The starting design is a nanobody modelled against a UbiD family decarboxylase from Oxalobacteraceae. The structures and outcomes described here all come from computation, and none has been measured.

Target sequence: MDNQIKAIIPDDESILIEGRKLVEREEIADVLKAALQRDPDFILVIEPIVNAPYMGVGKLLYTCQRIGVPPENLRYTMENGEVVTFDELRARTPAEPV

Starting nanobody: EVQLVESGGGVVQPGGSLRLSCAASGSRFSESTLAWYRQAPGKQRELVALIDSRGSTDSADSVKGRFTISRVNAKDTVYLQMNSLRPEDTALYYCYMYRIRRYLLWDYWGQGTLVTVSS

Modelled complex:
């Protein structure tokens, strides 16, 4: 059964979840709380469009911590469309140049 | 290599203030998001406050109005000003730094600095 919810990060200000454009963290929390209530094991798949999605990623990480979505339920979409864990994303990232 | 070194922890009475610092070395500090996390005994590590590379901030509801995160890029340092401290703020406070590009994540943790608020 597909228990995944996609969070698209299209720009520096907003997150798209289930066709909704969300800007405020309380809006994000309301959508994710509803998802958690429907399936406490849902997987949040983060899909970056913008090159530097740190605000959108930050809002999602903060909100998930606050409402009780386990960090192991988060996934990230790679360039080739592969969906990976954050541990896998880290492992595939080359060492930061000095 | 990248290193994060926290300082400023200590013992303080309820209502007191502390300022935590985290100095980064070997990093692209100005391009990174900085955060403070804390972990109290028997509890999970939780996000306290975050400041991105453009200076935008966010913080946990439990510390809003009491804690202020700031950064000085020229010093490669992030700060947490902690006012009106309460016993429940007692925890090991960690500096966290990350830089994300579309498909790349670099992140780093400090070793932590202990804050004790005695009742």
């Amino acid at each position: 059964m597909d228990n995944q919810i996609k969070a698209i990060i299209p720009d520096d200000e907003s997150i798209l979840i289930e066709g909704r454009k969300l800007v405020e963290r309380e809006e994000i929390a309301d959508v994710l709380k509803a998802a958690l209530q429907r399936d406490p094991d849902f997987i949040l798949v983060i899909e970056p469009i913008v090159n530097a999605p740190y605000m959108g990623v930050g809002k999602l990480l903060y909100t998930c911590q606050r409402i009780g979505v386990p960090p192991e339920n988060l996934r990230y979409t790679m360039e080739n469309g592969e969906v990976v864990t954050f541990d896998e994303l880290r492992a595939r990232t080359p060492a930061e140049p000095v | 290599e990248v290193q994060l070194v926290e300082s400023g922890g200590g013992v303080v009475q309820p209502g007191g203030s502390l300022r935590l610092s985290c100095a980064a070395s070997g990093s692209r500090f100005s391009e990174s998001t900085l955060a403070w996390y804390r972990q109290a005994p028997g509890k999970q590590r939780e996000l306290v406050a975050l400041i991105d590379s453009r200076g935008s901030t966010d913080s946990a509801d439990s510390v809003k109005g009491r804690f202020t995160i700031s950064r000085v890029n020229a010093k490669d340092t992030v700060y947490l000003q902690m006012n009106s401290l309460r016993p429940e703020d007692t925890a090991l406070y960690y500096c966290y730094m990350y830089r994300i590009r579309r498909y790349l994540l670099w992140d780093y943790w400090g070793q932590g600095t202990l804050v004790t608020v005695s009742s």

Residues are numbered sequentially along each chain, not by an antibody scheme. The binder's CDR3 lies across the target's P48 to V57, Y76 to E79 and L89 to E96, mixing nonpolar packing with hydrogen bonds and salt bridges. CDR2 and a little framework meet the target's R25, M55, Y62 and Q65. This is the first working design.

The first mutant changes Y to F at position 98, R to K at 99, Y to L at 103 and L to F at 105. The old residues respectively hydrogen-bond to the backbone of target Y54, pair with E96, pack on P48, M78 and E79, and rest against L89 and R90. With these edits, the binder is predicted to bind less tightly. Binder F105 adds target F86 and K99 keeps the salt bridge, but F98 loses the hydrogen bond and L103 leaves P48. Those losses may outweigh the gain.

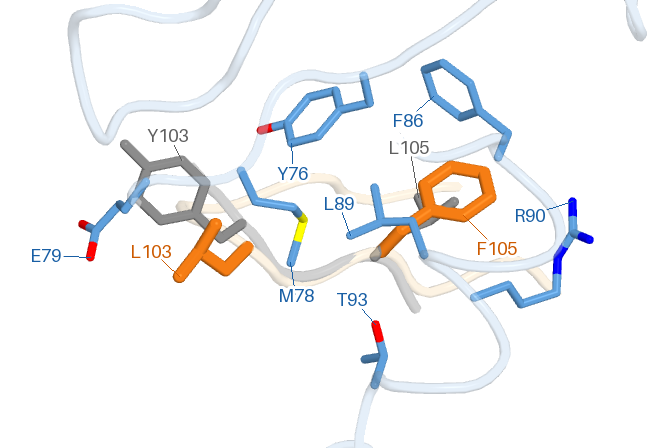
Y to L at 103 and L to F at 105 near target M78, E79, F86 and L89, with old side chains gray, new ones orange and target residues blue. Each close-up shows one of several predicted models, with close polar atoms joined by dashes; the description keeps to bonds found in a majority of the models.

Next come S to I at position 53, Y to F at 98, I to W at 100 and W to M at 106. Binder S53 and Y98 hydrogen-bond to target Y54, I100 sits among P53, Y54, V57 and Y76, and W106 lies on T93 and E96. Introducing these edits sharply decreases predicted affinity. No reliable pose emerges, so any explanation, such as lost hydrogen bonds or crowding at 100, is conjecture.

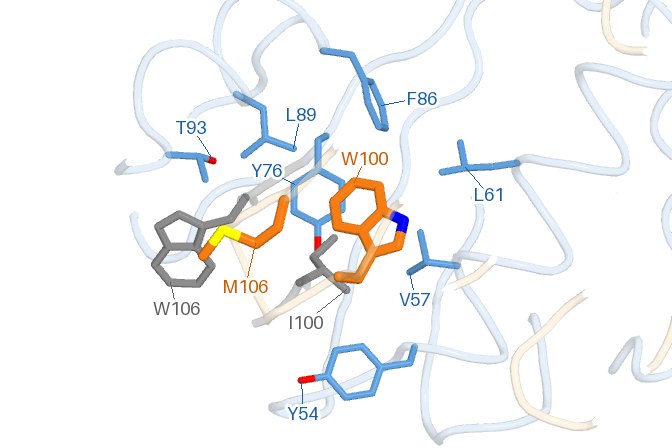
I to W at 100 and W to M at 106, with target Y54, V57, Y76 and T93.

Another mutant makes T to D at position 33, which grazes target Y54, and S to T at 53, which hydrogen-bonds to it. Modelling suggests essentially unchanged binding, and the working design stays. Binder D33 brushes target Y54 and G58, while T53 has no consistent contact. The serine's hydrogen bond seems dispensable here.

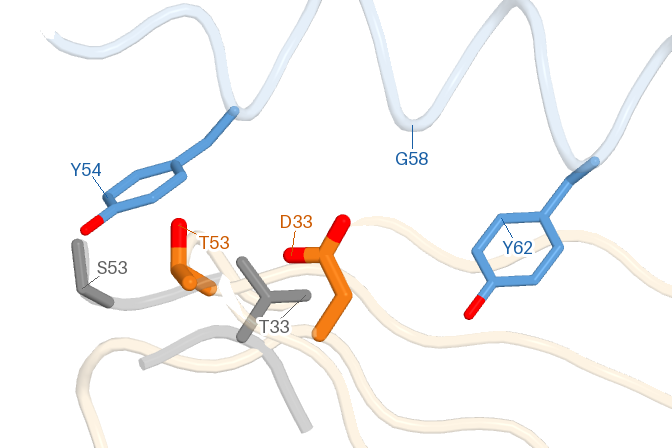
S to T at 53 and T to D at 33, with target Y54, G58 and Y62.

Consider R to K at position 28, which skims target E96 and P97, with W to M at 106, which packs on T93 and E96 and hydrogen-bonds to the P94 backbone. Predicted affinity is lowered. Binder K28 loses touch, and CDR2 gives up several polar contacts. Methionine keeps the packing but has no indole NH to offer P94, a plausible part of the cost.

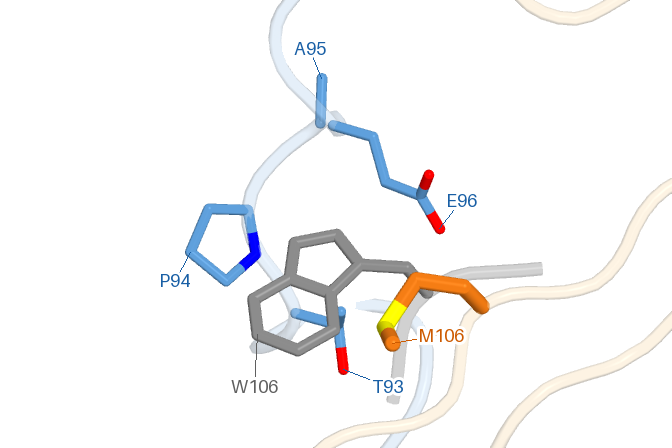
W to M at 106, with target T93, P94, A95 and E96.

The following mutant combines S to P at position 53, R to K at 99, Y to R at 103 and W to Y at 106. The originals touch target Y54, E96, the patch around M78, and T93 respectively. With these edits, the modelled binder holds far less tightly. It has no dependable pose, leaving no contacts to identify a culprit.

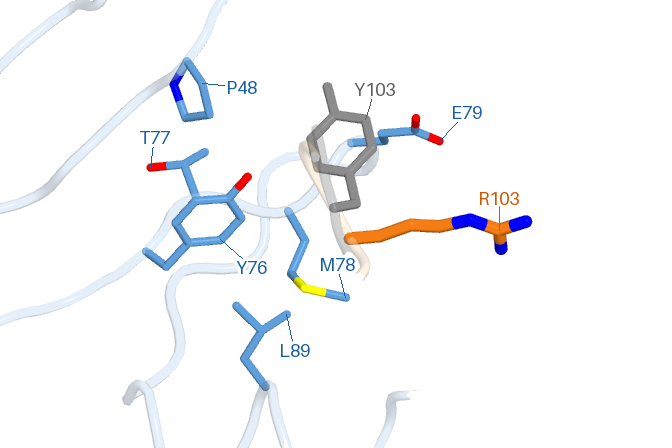
Y to R at 103, with target P48, M78 and E79.

Now take S to N at positions 32 and 56, T to D at 33 and L to F at 105. Neither serine has a stable contact, T33 grazes target Y54, and L105 packs on L89 and R90. Introducing these edits greatly increases predicted affinity, and all are carried forward. Binder F105 reaches target F86, while N56 packs on R25 and bonds through its backbone to Y62. The pose shifts, bringing binder Y37 and L50 onto target Q65 and breaking the salt bridge from binder R54 to target D12. The aromatic ring probably fills its nonpolar site better, but it also appeared in the first mutant and cannot take sole credit.

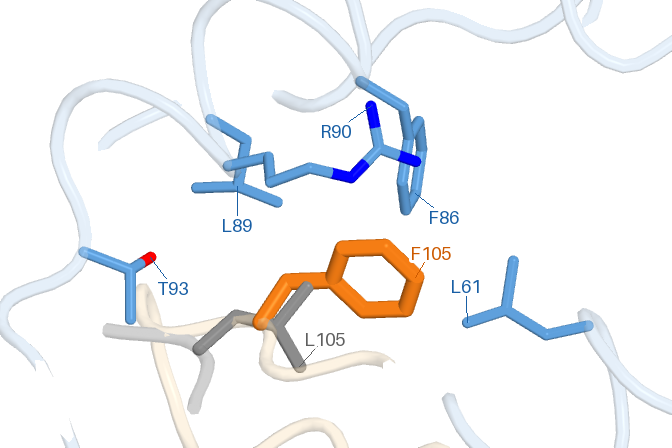
L to F at 105, with target F86, L89, R90 and T93.

The next edits are T to S at position 57, which brushes target Y62, and I to L at 100, which now packs on V57, L61, Y76 and F86. The computation suggests better binding, and this becomes the working design. Binder S57 forms a backbone hydrogen bond to target Y62, and L100 adds Y54 to its neighbours. Both edits remove a branch close to the backbone, which may let the loops settle more closely.

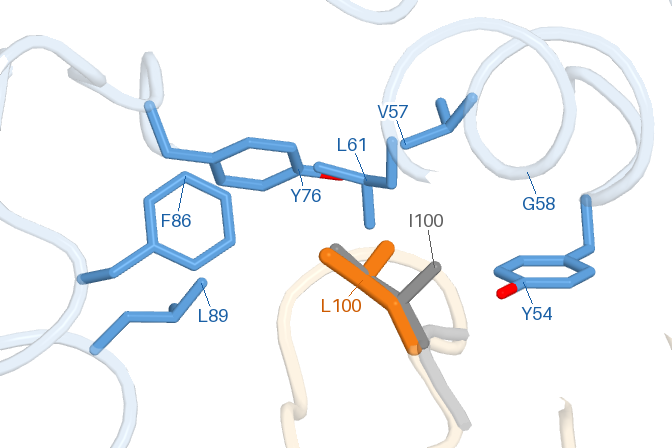
I to L at 100, with target Y54, V57, L61, Y76 and F86.

Consider F to L at position 105, which packs on target F86, L89 and R90, with Y to F at 108, which hydrogen-bonds to E96. Predicted affinity is greatly lowered. Leucine falls short of target F86, and binder F108, lacking a hydroxyl, lets go of E96. Either loss could matter.

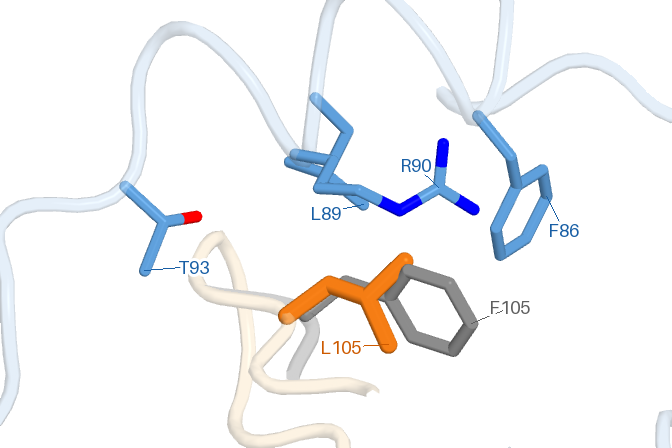
F to L at 105, with target F86, L89, R90 and T93.

Another mutant changes L to W at position 100, in the nonpolar site around target V57, and L to S at 104, which rests on T93. With these edits, the binder is expected to bind much less tightly. Tryptophan adds target L89 and serine still meets T93, but binder S57 loses its bond to Y62 and Y98 leaves L61. The large ring may displace its neighbours, while serine offers little surface to bury.

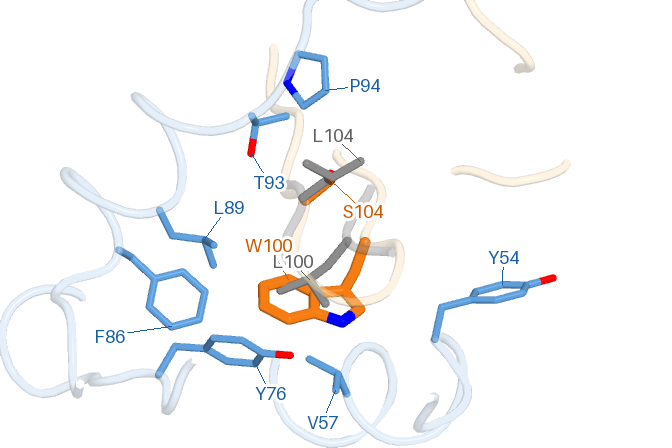
L to W at 100 and L to S at 104, with target Y54, V57, L89 and T93.

Next are N to S at position 56, whose backbone bonds to target Y62, and L to A at 104, on T93. Introducing them markedly decreases predicted affinity. Binder S56 trades the Y62 bond for one to target R25, and A104 still touches T93. The trade may be unfavourable, or alanine may cover too little.

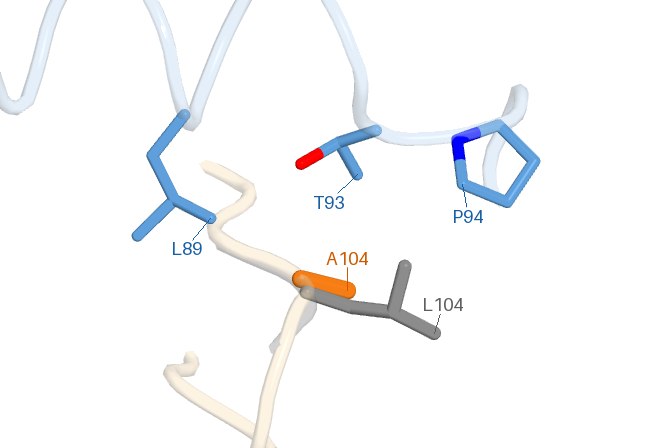
L to A at 104, with target L89, T93 and P94.

The following pair is R to A at position 99, the salt-bridge partner of target E96, and L to I at 104, on T93. Modelling suggests poorer binding. Binder I104 extends to target P94, but A99 has no lasting contact, and binder D52 loses a salt bridge to target R25. The extra packing seemingly cannot repay the lost charge pairs.

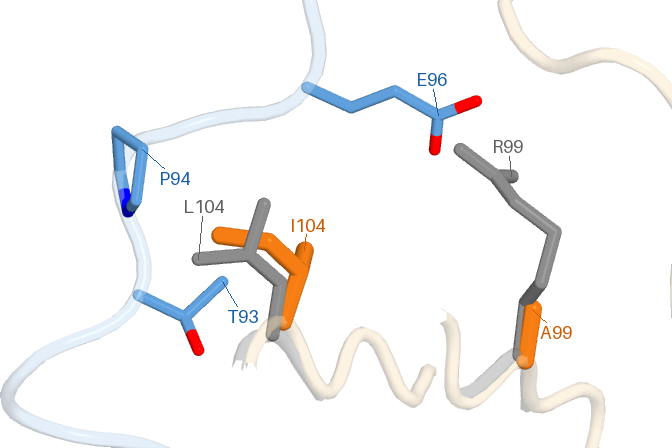
L to I at 104 and R to A at 99, with target T93, P94 and E96.

Consider S to I at position 57, R to W at 101, W to H at 106 and D to W at 107. The old residues bond to target Y62, pack on Y54, lie along T93 to E96 and pair with R90 respectively. Predicted affinity falls steeply, and no trustworthy pose is found. Added bulk and the removal of an acid beside target R90 are possible but untested causes.

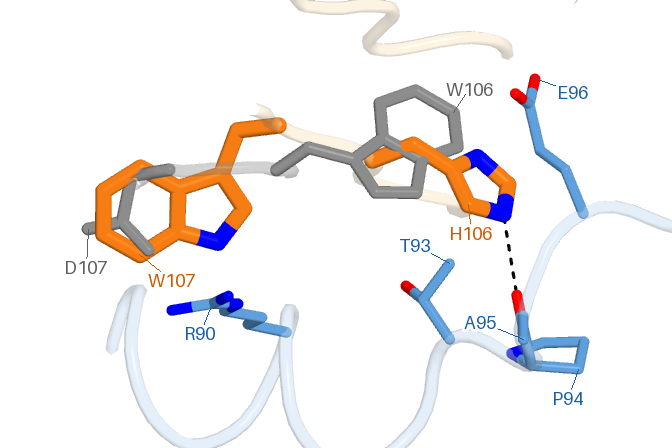
W to H at 106 and D to W at 107, with target R90, T93, P94 and E96.

Another mutant makes S to T at positions 53 and 57, N to S at 56 and F to L at 105. Binder S53 grazes target M55, N56 and S57 bond to Y62, and F105 packs on F86, L89 and R90. With these edits, the binder is predicted to bind far less tightly. The F86 contact and the Y62 bonds vanish, and the pose shifts, recovering some starting contacts. Undoing earlier edits together may remove the support for the newer pose.

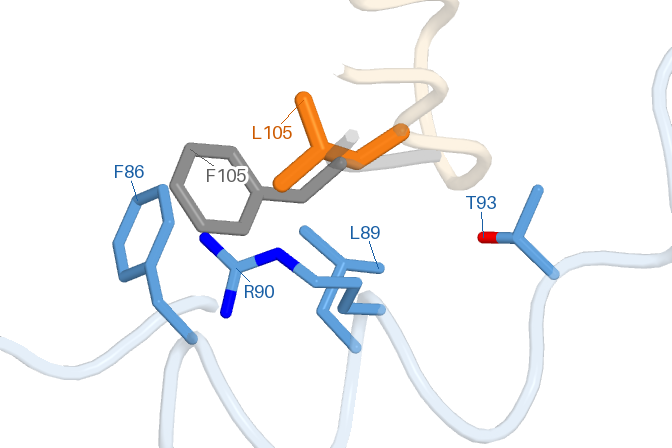
F to L at 105, with target F86, L89, R90 and T93.

Now take R to E at position 99 and Y to R at 108, which engage target E96 by a salt bridge and a hydrogen bond respectively. Introducing these edits strongly decreases predicted affinity. Binder R108 pairs with target E96, but E99 puts a negative charge beside that same acid, and Y98 loses hold of Q65. Repulsion is a likely contributor.

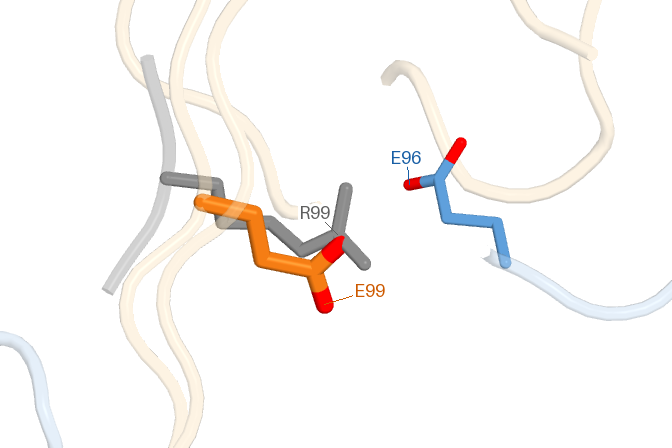
R to E at 99, with target E96.

The next mutant changes L to I at position 34, which has no regular target contact, and S to T at 53, which grazes target M55. The computation suggests better binding, and both edits join the working design. Binder I34 still makes no steady contact, and T53 only brushes target Y54 and M55. Nearby, binder N32 and the D33 backbone gain hydrogen bonds to target Y54, although S57 loses its bond to Y62. The benefit is probably indirect, through repositioning of CDR1.

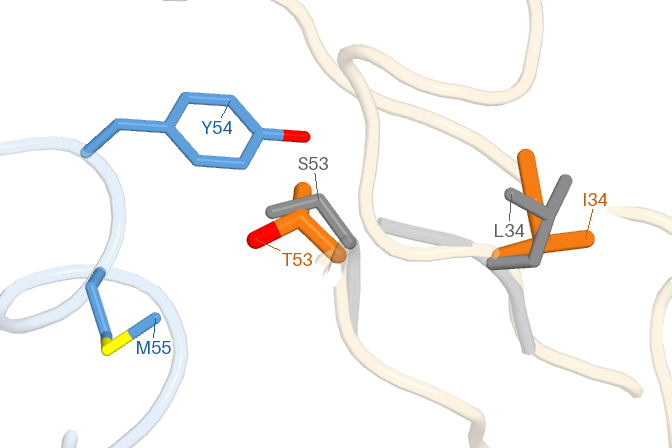
S to T at 53 and L to I at 34 near target Y54 and M55, with the old binder laid onto the new pose.

Consider D to E at position 52, S to D at 59, L to K at 100 and Y to F at 108. The originals pair with target R25, graze R66, pack on P53, Y54 and V57, and bond to E96 respectively. Predicted affinity is much lowered. Binder E52 keeps its salt bridge, but D59 and F108 make no stable contact and N32 loses target Y54. Binder K100 bonds to the backbone of target A52, which may not repay placing a charge in nonpolar surroundings.

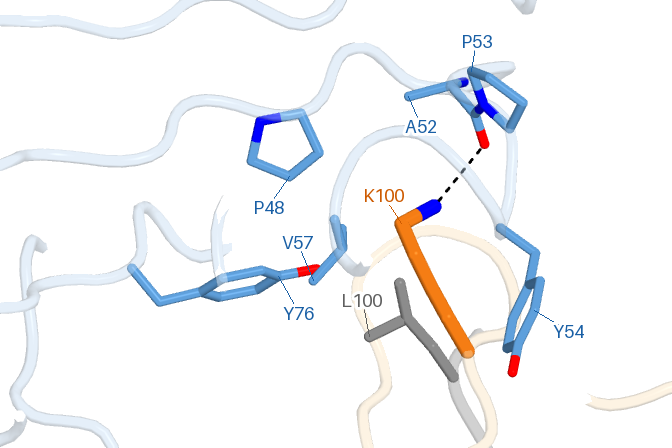
L to K at 100, with target A52, P53, Y54 and V57.

The best design overall is therefore the one that gained I34 and T53, while retaining N32, D33, N56, S57, L100 and F105. It is predicted to bind far better than the start, with a confidently modelled interface.

Final nanobody: EVQLVESGGGVVQPGGSLRLSCAASGSRFSENDIAWYRQAPGKQRELVALIDTRGNSDSADSVKGRFTISRVNAKDTVYLQMNSLRPEDTALYYCYMYRLRRYLFWDYWGQGTLVTVSS

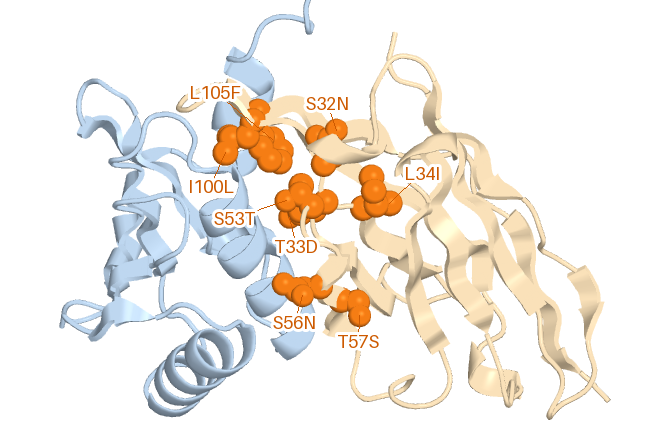
The final complex, with the target pale blue, the binder pale orange and side chains that differ from the start as orange spheres.

Against this target, the predictions favor a CDR3 with leucine at 100 against target P53, Y54 and V57, and phenylalanine at 105 against F86, L89 and R90. Around these, they favor keeping binder Y98 on target Y54, R102 bonded to the P48 and I49 backbone, Y103 on M78, L104 and W106 along T93, R99 and Y108 at E96, and D107 at R90. Outside CDR3, the preferred arrangement has polar binder residues 32 and 33 at target Y54, an acid at 52 facing R25, and Y37, L47 and L50 against Y62. They disfavor tryptophan or lysine at 100, small residues at 104, an acid at 99, and removal of the hydrogen-bonding groups at 98, 106 and 108. Since every mutant combines edits, these preferences remain inferences about individual positions.